Reshaping a nanobody against a PhnB-like protein

The target is a PhnB-like domain-containing protein from Eubacteriales, possibly just one domain of it.

Target sequence: MQIIPRIYMSGSCKEAIALYMDVFAASVDYMMTFGDAKMGSIEQKNLIINSQIDISGNKFHLADNMNMDIISGNQLSLTVVMNNQDEVKAAFEKLKVGGNVMIEPAPTFFSPCHCGLVDKYGITWQINCTK

Starting nanobody: QVQLQESGGGLVQAGGSLKLSCTASGLTFNNYAMGWFRQIARKKREFVASIVVRNGKTNYLDSVKGRFIISRDDAKNTLYLQMNSLKPEDTAVYYCAAALDPNFIFFPEEIDYWGQGTQVTVSS

Modelled complex:
Amino acid sequence: MQIIPRIYMSGSCKEAIALYMDVFAASVDYMMTFGDAKMGSIEQKNLIINSQIDISGNKFHLADNMNMDIISGNQLSLTVVMNNQDEVKAAFEKLKVGGNVMIEPAPTFFSPCHCGLVDKYGITWQINCTK
Amino acid sequence: QVQLQESGGGLVQAGGSLKLSCTASGLTFNNYAMGWFRQIARKKREFVASIVVRNGKTNYLDSVKGRFIISRDDAKNTLYLQMNSLKPEDTAVYYCAAALDPNFIFFPEEIDYWGQGTQVTVSS
């Protein structure tokens, strides 16, 4: 059994993937545009109809949702456990650009460095470490 | 118990027109998409056109754009495909489809409900 989150963007999927490649060393398993699928308007040809990325062995599906409005909520977040405090702070500084900080990096009872934010694409992240 | 029933297929000469209909019953969601797929011989079902029920947004396969027009009558729960300037390459079994997540309407393996299909044959 495998659980793969599916994330919809409002036309910014390529840019979001580039950010996650930079922040998390994500790799792209596959990426298909509307143009690759021989559909879409001129404005949609370069948007992502389907993709899969890999972050440290964890798979994510990302696509541009051109059929519905995207509503960002507060019920779900993604937790990333990194190797050390420096990595947590570096990821935080990159992800916070254009986003909303919820929790500045600080010690907690379960982590020497924990932070939380919503990135510019509306994804909620919790980032911490054990060391 | 969702049911999709197609009608309107048949034999037509190249350059002609046909209008396909699909009557839907049992769909109680207000946020789904309907569409048309076609299957040529034993090939995979190919996306042709779609419409999102809530907002009326349409998508078309490039090769049918400008020739085919998808529409829907909300009061009758009926999906239409107006097919103009038909070519022999359009010969296929046409299937009505519904996807409960509208972003899945593009992929035949993600379709939640299928009709039985209606044959369209375009002679040269």
């Amino acid at each position: 059994m495998q659980i793969i989150p599916r994330i919809y963007m409002s036309g910014s999927c390529k840019e979001a993937i580039a950010l996650y490649m930079d922040v998390f060393a994500a790799s792209v398993d596959y990426m298909m545009t509307f143009g690759d699928a021989k559909m879409g308007s001129i404005e949609q040809k370069n948007l992502i109809i389907n993709s899969q990325i890999d972050i440290s062995g964890n798979k994510f599906h990302l696509a541009d949702n051109m059929n519905m409005d995207i509503i960002s909520g507060n019920q779900l977040s993604l937790t990333v456990v990194m190797n050390n405090q420096d990595e947590v702070k570096a990821a935080f500084e990159k992800l916070k650009v254009g986003g909303n900080v919820m929790i500045e990096p600080a010690p907690t009872f379960f982590s020497p460095c924990h932070c939380g934010l919503v990135d510019k694409y509306g994804i909620t992240w919790q980032i911490n470490c054990t060391k | 118990q969702v049911q999709l029933q197609e009608s309107g297929g048949g034999l037509v000469q190249a350059g002609g027109s046909l209008k396909l209909s699909c009557t839907a019953s049992g769909l109680t969601f207000n946020n789904y998409a309907m569409g048309w797929f076609r299957q040529i011989a034993r090939k995979k079902r190919e996306f042709v056109a779609s419409i999102v029920v809530r907002n009326g947004k349409t998508n078309y396969l490039d090769s049918v754009k400008g020739r085919f027009i998808i529409s829907r009558d909300d009061a009758k729960n009926t999906l239409y495909l107006q097919m103009n300037s038909l070519k022999p390459e359009d010969t296929a079994v046409y299937y009505c489809a519904a996807a409960l997540d509208p972003n899945f309407i593009f992929f035949p393996e993600e379709i939640d409900y299928w009709g039985q299909g209606t044959q369209v044959t375009v002679s040269s």

Numbering runs sequentially along each chain, not by an antibody scheme. The target's site includes strand residues Arg6, Tyr8, Ile49 and Asn50, a stretch of helix and loop from Phe34 to Lys45, and a loop from Asn65 to Asp69. The nanobody meets it with its CDR2 and CDR3 loops and part of its framework.

Every structure and binding effect here is computed, not measured. Each candidate makes replacements in the template, the best nanobody so far.

We begin in CDR3, changing Pro102 to Tyr and Ile105 to Asp. The proline rests against target Met68 and hydrogen-bonds through its backbone to target Asn67, which the isoleucine only grazes. Would you tag the prediction better, worse or a tie?

Worse, by far. No reliable bound arrangement emerges. Losing proline may loosen the loop, but the added bulk or charge could also be responsible.

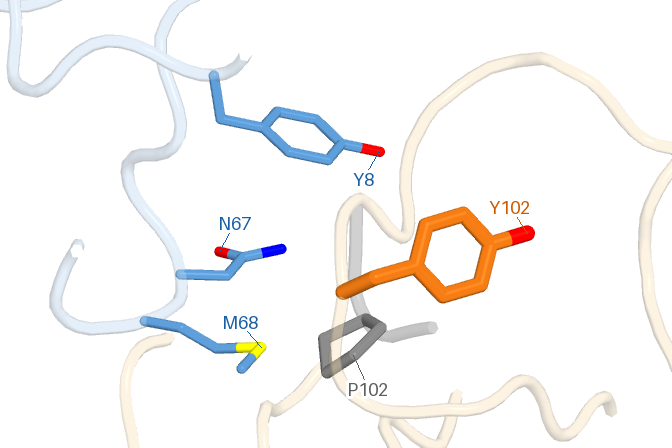
Pro102 to Tyr, overlaid on the template's pose, with the old side chain gray, the new one orange, and target Tyr8, Asn67 and Met68 blue. These views use one predicted model apiece and draw its polar contacts as dashes; the discussion ignores those that don't recur across predictions.

In CDR1, take Asn30 to Ser and Asn31 to Leu. Asn30 has no lasting contact with the target, and Asn31 just brushes target Met68. Is predicted binding diminished?

No, it is enhanced, and this candidate becomes the template. Neither new residue steadily touches the target. Elsewhere, binder Asp101 settles against target Tyr8 and binder Pro102 against target Asn67, while binder Asn103 loses its hydrogen bond to target Asn65. The benefit may be indirect, and neither replacement can take sole credit.

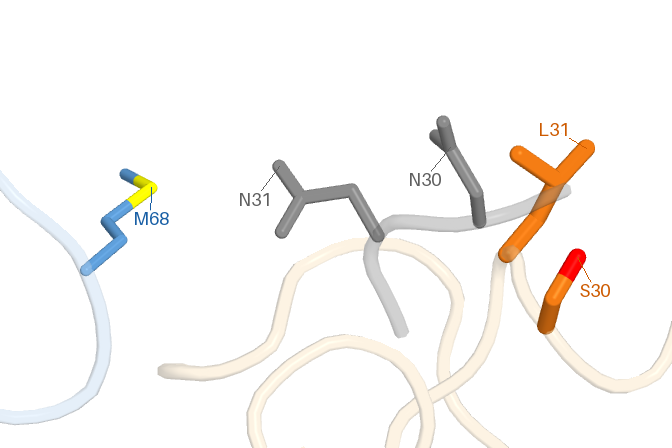
Asn30 to Ser and Asn31 to Leu, with target Met68.

Now change Phe106 to Tyr. This CDR3 ring lies on a hydrophobic patch formed by target Phe34, Met39 and Ile49. In which direction, if any, does modelled binding move?

Upward, and the tyrosine joins the template. It keeps the patch contacts and adds a hydrogen bond to target Asn67. Binder Asn59 meanwhile shifts its hydrogen bonding from that residue to the target's Gln44 and Gly40 backbone. Tyrosine probably suits this spot because its ring covers nonpolar surface while its hydroxyl reaches a polar neighbor.

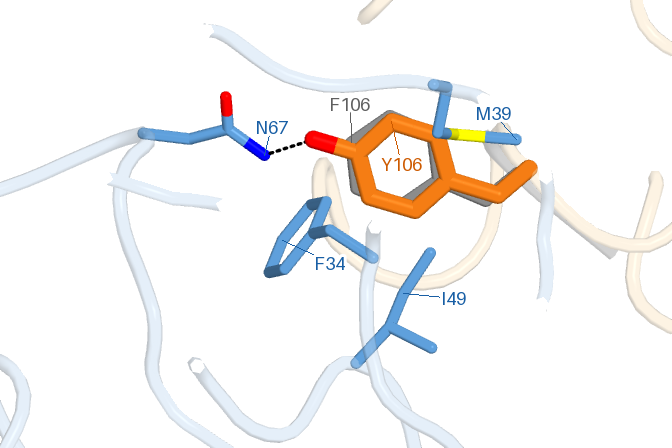
Phe106 to Tyr, with target Phe34, Met39, Ile49 and Asn67.

Consider Asp101 to Val with Phe104 to Glu, both in CDR3. The aspartate now hydrogen-bonds to target Tyr8, and the phenylalanine leans on target Arg6. In your opinion, is predicted affinity pushed up or down?

Sharply down, with no credible complex. Valine's side chain cannot hydrogen-bond, and glutamate, despite its complementary charge, may be a poor substitute for a flat ring against arginine.

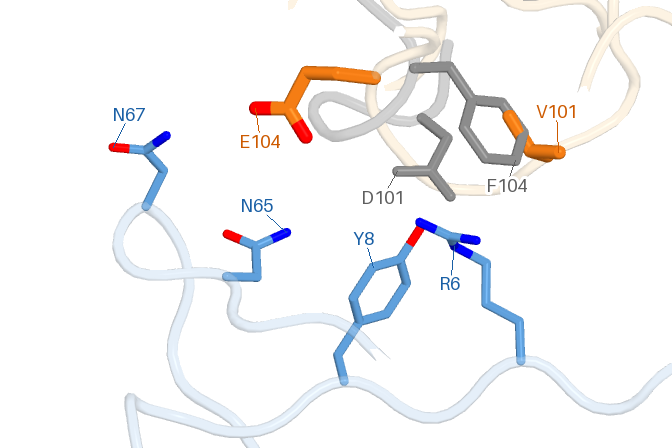
Asp101 to Val and Phe104 to Glu, with target Arg6 and Tyr8.

Suppose we change Pro102 to Ser and Tyr106 to Phe. The proline touches target Asn67 and Met68, while the tyrosine links the hydrophobic patch to target Asn67. Is the prediction better, worse or tied?

Much worse, and the nanobody's placement becomes uncertain. Phenylalanine was workable here earlier, so suspicion falls on the loss of proline's rigidity, though that replacement is not tested alone.

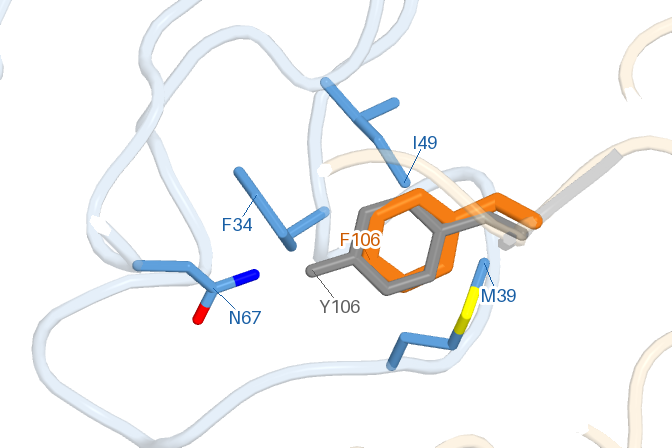
Tyr106 to Phe, with target Phe34, Met39, Ile49 and Asn67.

Try Phe104 to Gln and Tyr106 to Ser, at the rings that meet target Arg6 and the hydrophobic patch, respectively. Does computed binding diminish?

Yes, greatly, leaving no dependable structure of the complex. These polar side chains probably cannot supply the broad contact surfaces of aromatic rings.

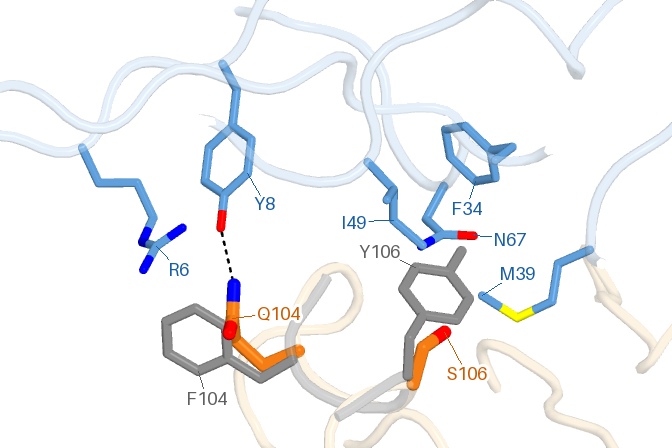
Phe104 to Gln and Tyr106 to Ser, with target Arg6, Phe34, Met39 and Ile49.

Next come Arg54 to Phe and Asn103 to Leu. The CDR2 arginine has no consistent partner in this template; the CDR3 asparagine nestles against target Tyr8 and Asn65 and hydrogen-bonds to target Asn67. Which way does predicted binding go?

Steeply downward, without a convincing fit. Leucine is close to asparagine in size but cannot serve those polar neighbors, which may explain the fall. The new phenylalanine could contribute too.

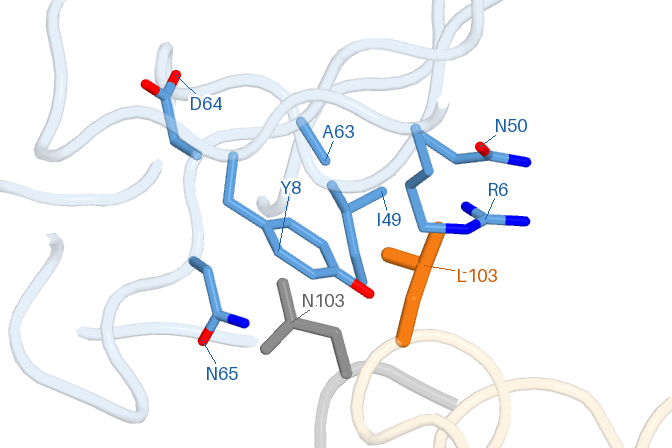
Asn103 to Leu, with target Tyr8, Asp64 and Asn65.

Take Asn55 to Asp together with Tyr106 to Pro. Asn55, in CDR2, hydrogen-bonds to the backbone of target Asn67, and Tyr106 covers the hydrophobic patch. Would you expect affinity to rise or fall?

It is predicted to fall a long way, and no clear binding mode remains. Aspartate lacks asparagine's hydrogen-bond donor, while proline removes the aromatic ring and constrains the backbone. Either could be costly.

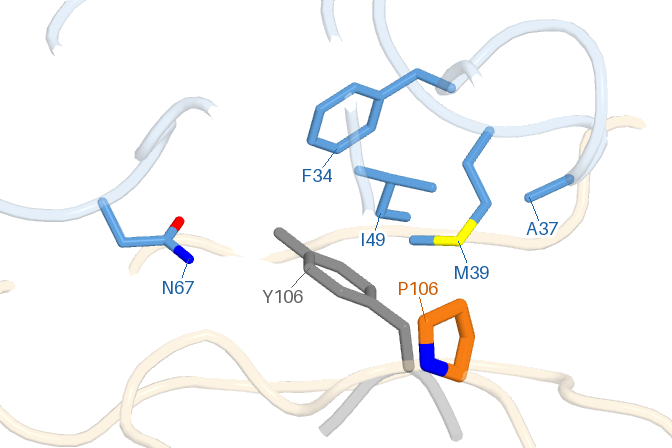
Tyr106 to Pro, with target Phe34, Met39 and Ile49.

Another candidate pairs Asn103 to Thr with Tyr106 to Trp. Both original residues hydrogen-bond to target Asn67, one beside target Tyr8 and the other from the patch. How would you label the prediction: better, worse or a tie?

Far worse, with no trustworthy placement. Threonine may be too short to reach asparagine's partners, and tryptophan may be too bulky for tyrosine's space.

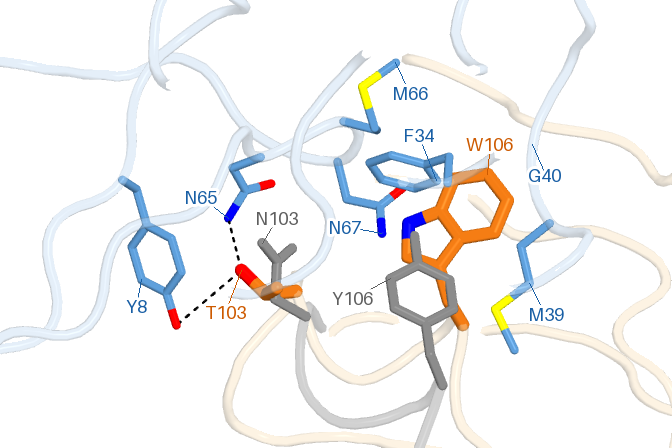
Asn103 to Thr and Tyr106 to Trp, with target Tyr8, Phe34, Met39 and Asn67.

Now make Asn103 to Ser alone, at the residue touching target Tyr8, Asn65 and Asn67. Is modelled binding diminished?

Yes, severely. Serine still touches target Tyr8 but loses the contact with target Asn65 and the hydrogen bond to target Asn67. Binder Pro102 also comes away from target Met68. Here the effect belongs to a single replacement: polarity is apparently not enough without the reach and shape of asparagine's amide.

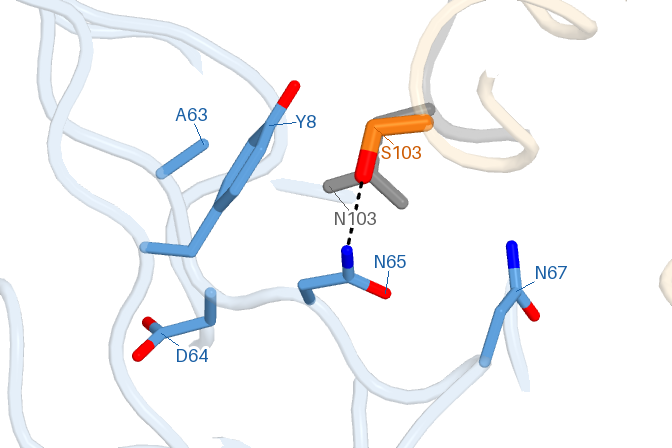
Asn103 to Ser, with target Tyr8, Asn65 and Asn67.

Turn to Tyr106 to Trp with Phe107 to Glu. These neighboring rings both contact target Ile49, and Phe107 also meets target Asn50. What direction does computed binding take?

Downward, and strongly, with the complex left unresolved. Putting a charge beside isoleucine is probably unfavorable, and tryptophan may again crowd the patch.

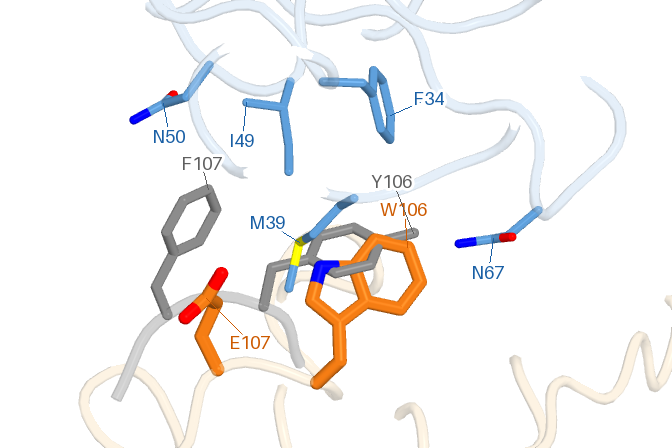
Tyr106 to Trp and Phe107 to Glu, with target Phe34, Met39, Ile49 and Asn50.

Consider Asn59 to Gln and Asp101 to Glu. Asn59, in CDR2, hydrogen-bonds to the target's Gln44 and Gly40 backbone, and Asp101 to target Tyr8. What is your view: does predicted affinity go up or down?

Up, and both replacements enter the template. Those hydrogen bonds persist, while Gln59 now also lies against target Phe34 and Met39, and Glu101 against target Tyr8. Binder Asn103 regains its hydrogen bond to target Asn65. An extra methylene in each side chain plausibly adds packing while preserving the polar chemistry, though their shares cannot be separated.

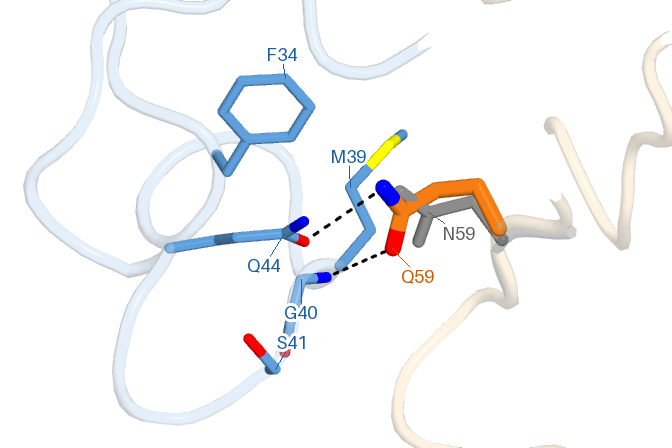
Asn59 to Gln, with target Phe34, Met39, Gly40 and Gln44.

Change Gln59 to Thr and Tyr106 to Leu. Both current residues touch target Phe34 and Met39 and make hydrogen bonds nearby. Better, worse or a tie in the prediction?

Worse by a wide margin, with no settled orientation on the target. Threonine probably lacks the reach, and leucine, although hydrophobic, offers neither ring nor hydroxyl.

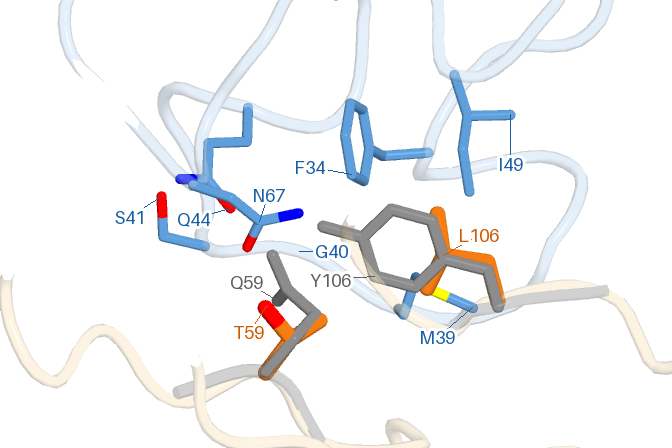
Gln59 to Thr and Tyr106 to Leu, overlaid on the template's pose, with target Phe34, Met39 and Gln44.

Take Arg54 to Phe with Tyr106 to His. In this template the arginine rests on target Met68, and the tyrosine still spans the patch and target Asn67. Is binding expected to diminish?

Yes, the predicted loss is large, and the contacts cannot be reliably read. Histidine's smaller, more polar ring may cover the patch poorly, but losing the arginine could matter as well.

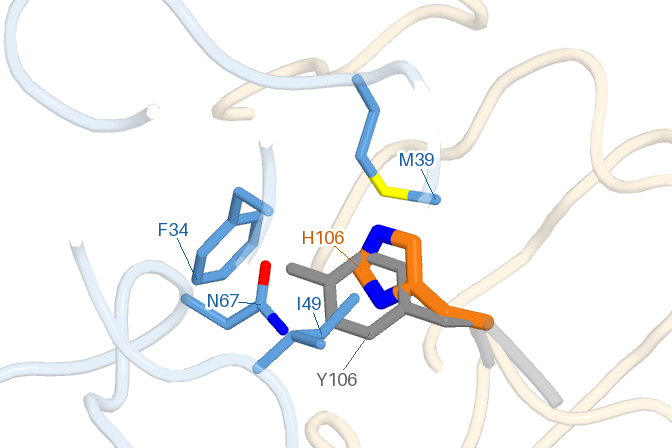
Tyr106 to His, overlaid on the template's pose, with target Phe34, Met39, Ile49 and Asn67.

Now pair Arg54 to Gln with Phe104 to Val, at the residues lying against target Met68 and Arg6, respectively. Which direction do you give modelled binding?

Downward, plainly though less drastically. Gln54 only skims target Met68, and Val104 scarcely reaches target Arg6 and Tyr8. A salt bridge appears between binder Glu110 and target Arg6, but it seems not to repay the lost packing.

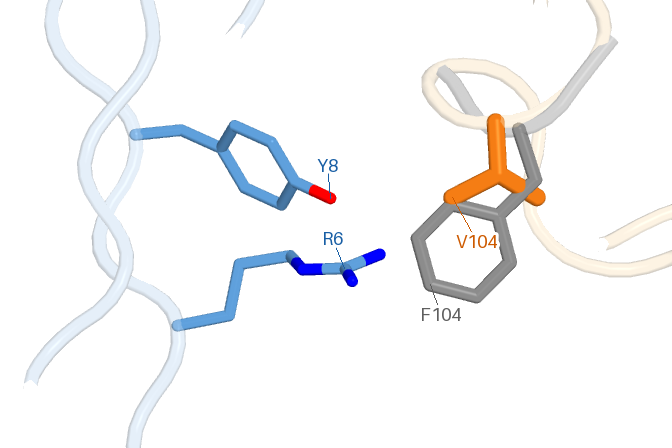
Phe104 to Val, with target Arg6 and Tyr8.

Suppose we make Gln59 to Tyr and Tyr106 to Glu. The originals share the patch, hydrogen-bonding to target Gln44 and Asn67, respectively. Would you say this pushes predicted affinity up or down?

Far down, with no believable bound structure. A carboxylate is probably ill suited to the nonpolar patch, and a rigid ring may not reproduce glutamine's hydrogen bonds.

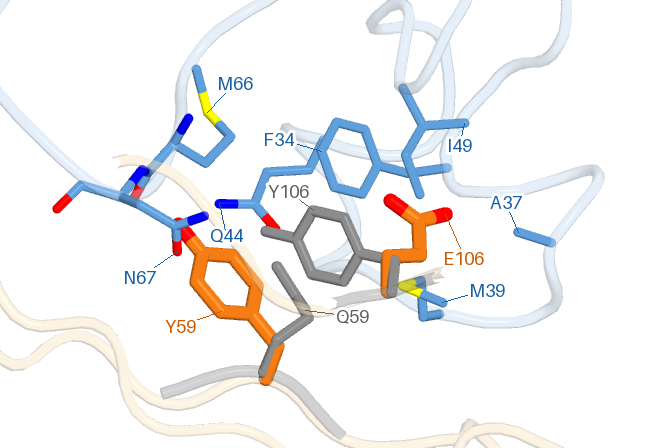
Gln59 to Tyr and Tyr106 to Glu, overlaid on the template's pose, with target Phe34, Met39, Gln44 and Ile49.

In CDR2, change Lys57 to Val. The lysine lies alongside target Asn67. Is your tag for the prediction better, worse or a tie?

Roughly a tie, so the template keeps lysine. Valine makes only glancing contact with target Met66 and Asn67, and binder Pro102 loses its packing on target Met68. Neither the lysine's charge nor that packing appears essential.

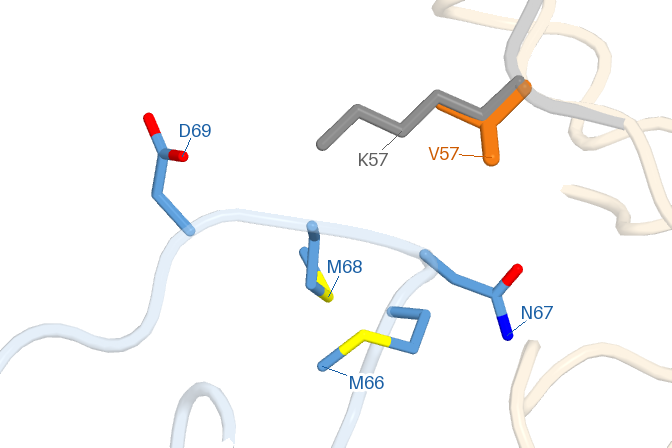
Lys57 to Val, with target Met66, Asn67, Met68 and Asp69.

The best design overall carries Asn30 to Ser, Asn31 to Leu, Asn59 to Gln, Asp101 to Glu and Phe106 to Tyr. It is predicted to bind far better than the starting nanobody, and its interface is modelled with confidence.

Final nanobody: QVQLQESGGGLVQAGGSLKLSCTASGLTFSLYAMGWFRQIARKKREFVASIVVRNGKTQYLDSVKGRFIISRDDAKNTLYLQMNSLKPEDTAVYYCAAALEPNFIYFPEEIDYWGQGTQVTVSS

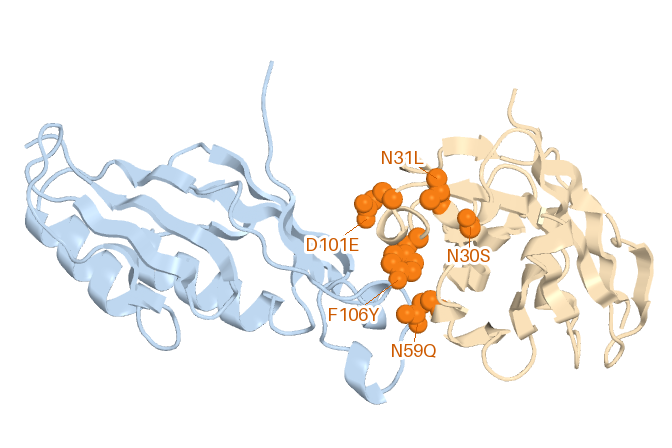
The whole final complex, with the target pale blue, the binder pale orange, and side chains that differ from the start as orange spheres.

What, then, does this target want? Most clearly, the predictions favor tyrosine at binder position 106, covering target Phe34, Met39 and Ile49 while hydrogen-bonding to target Asn67, and asparagine at 103, fitted among target Tyr8, Asn65 and Asn67. Single replacements support both.

Paired replacements suggest longer polar side chains at binder positions 59 and 101, glutamine and glutamate, which both pack and hydrogen-bond. They also favor keeping the binder's Pro102, Arg54 and Asn55 against the target's Asn67 and Met68, and the rings of Phe104 and Phe107 against target Arg6 and Ile49. Framework residues Phe47, Leu61, Asp62 and Lys65 meet the target between Lys38 and Lys45 but remain untested, while binder position 57 tolerates valine.

The predictions argue against shortening binder Asn103 and, less certainly, against replacing Pro102 or trading the contacting CDR3 rings for small or charged side chains. At this interface they favor modest extensions that preserve an existing contact and add another.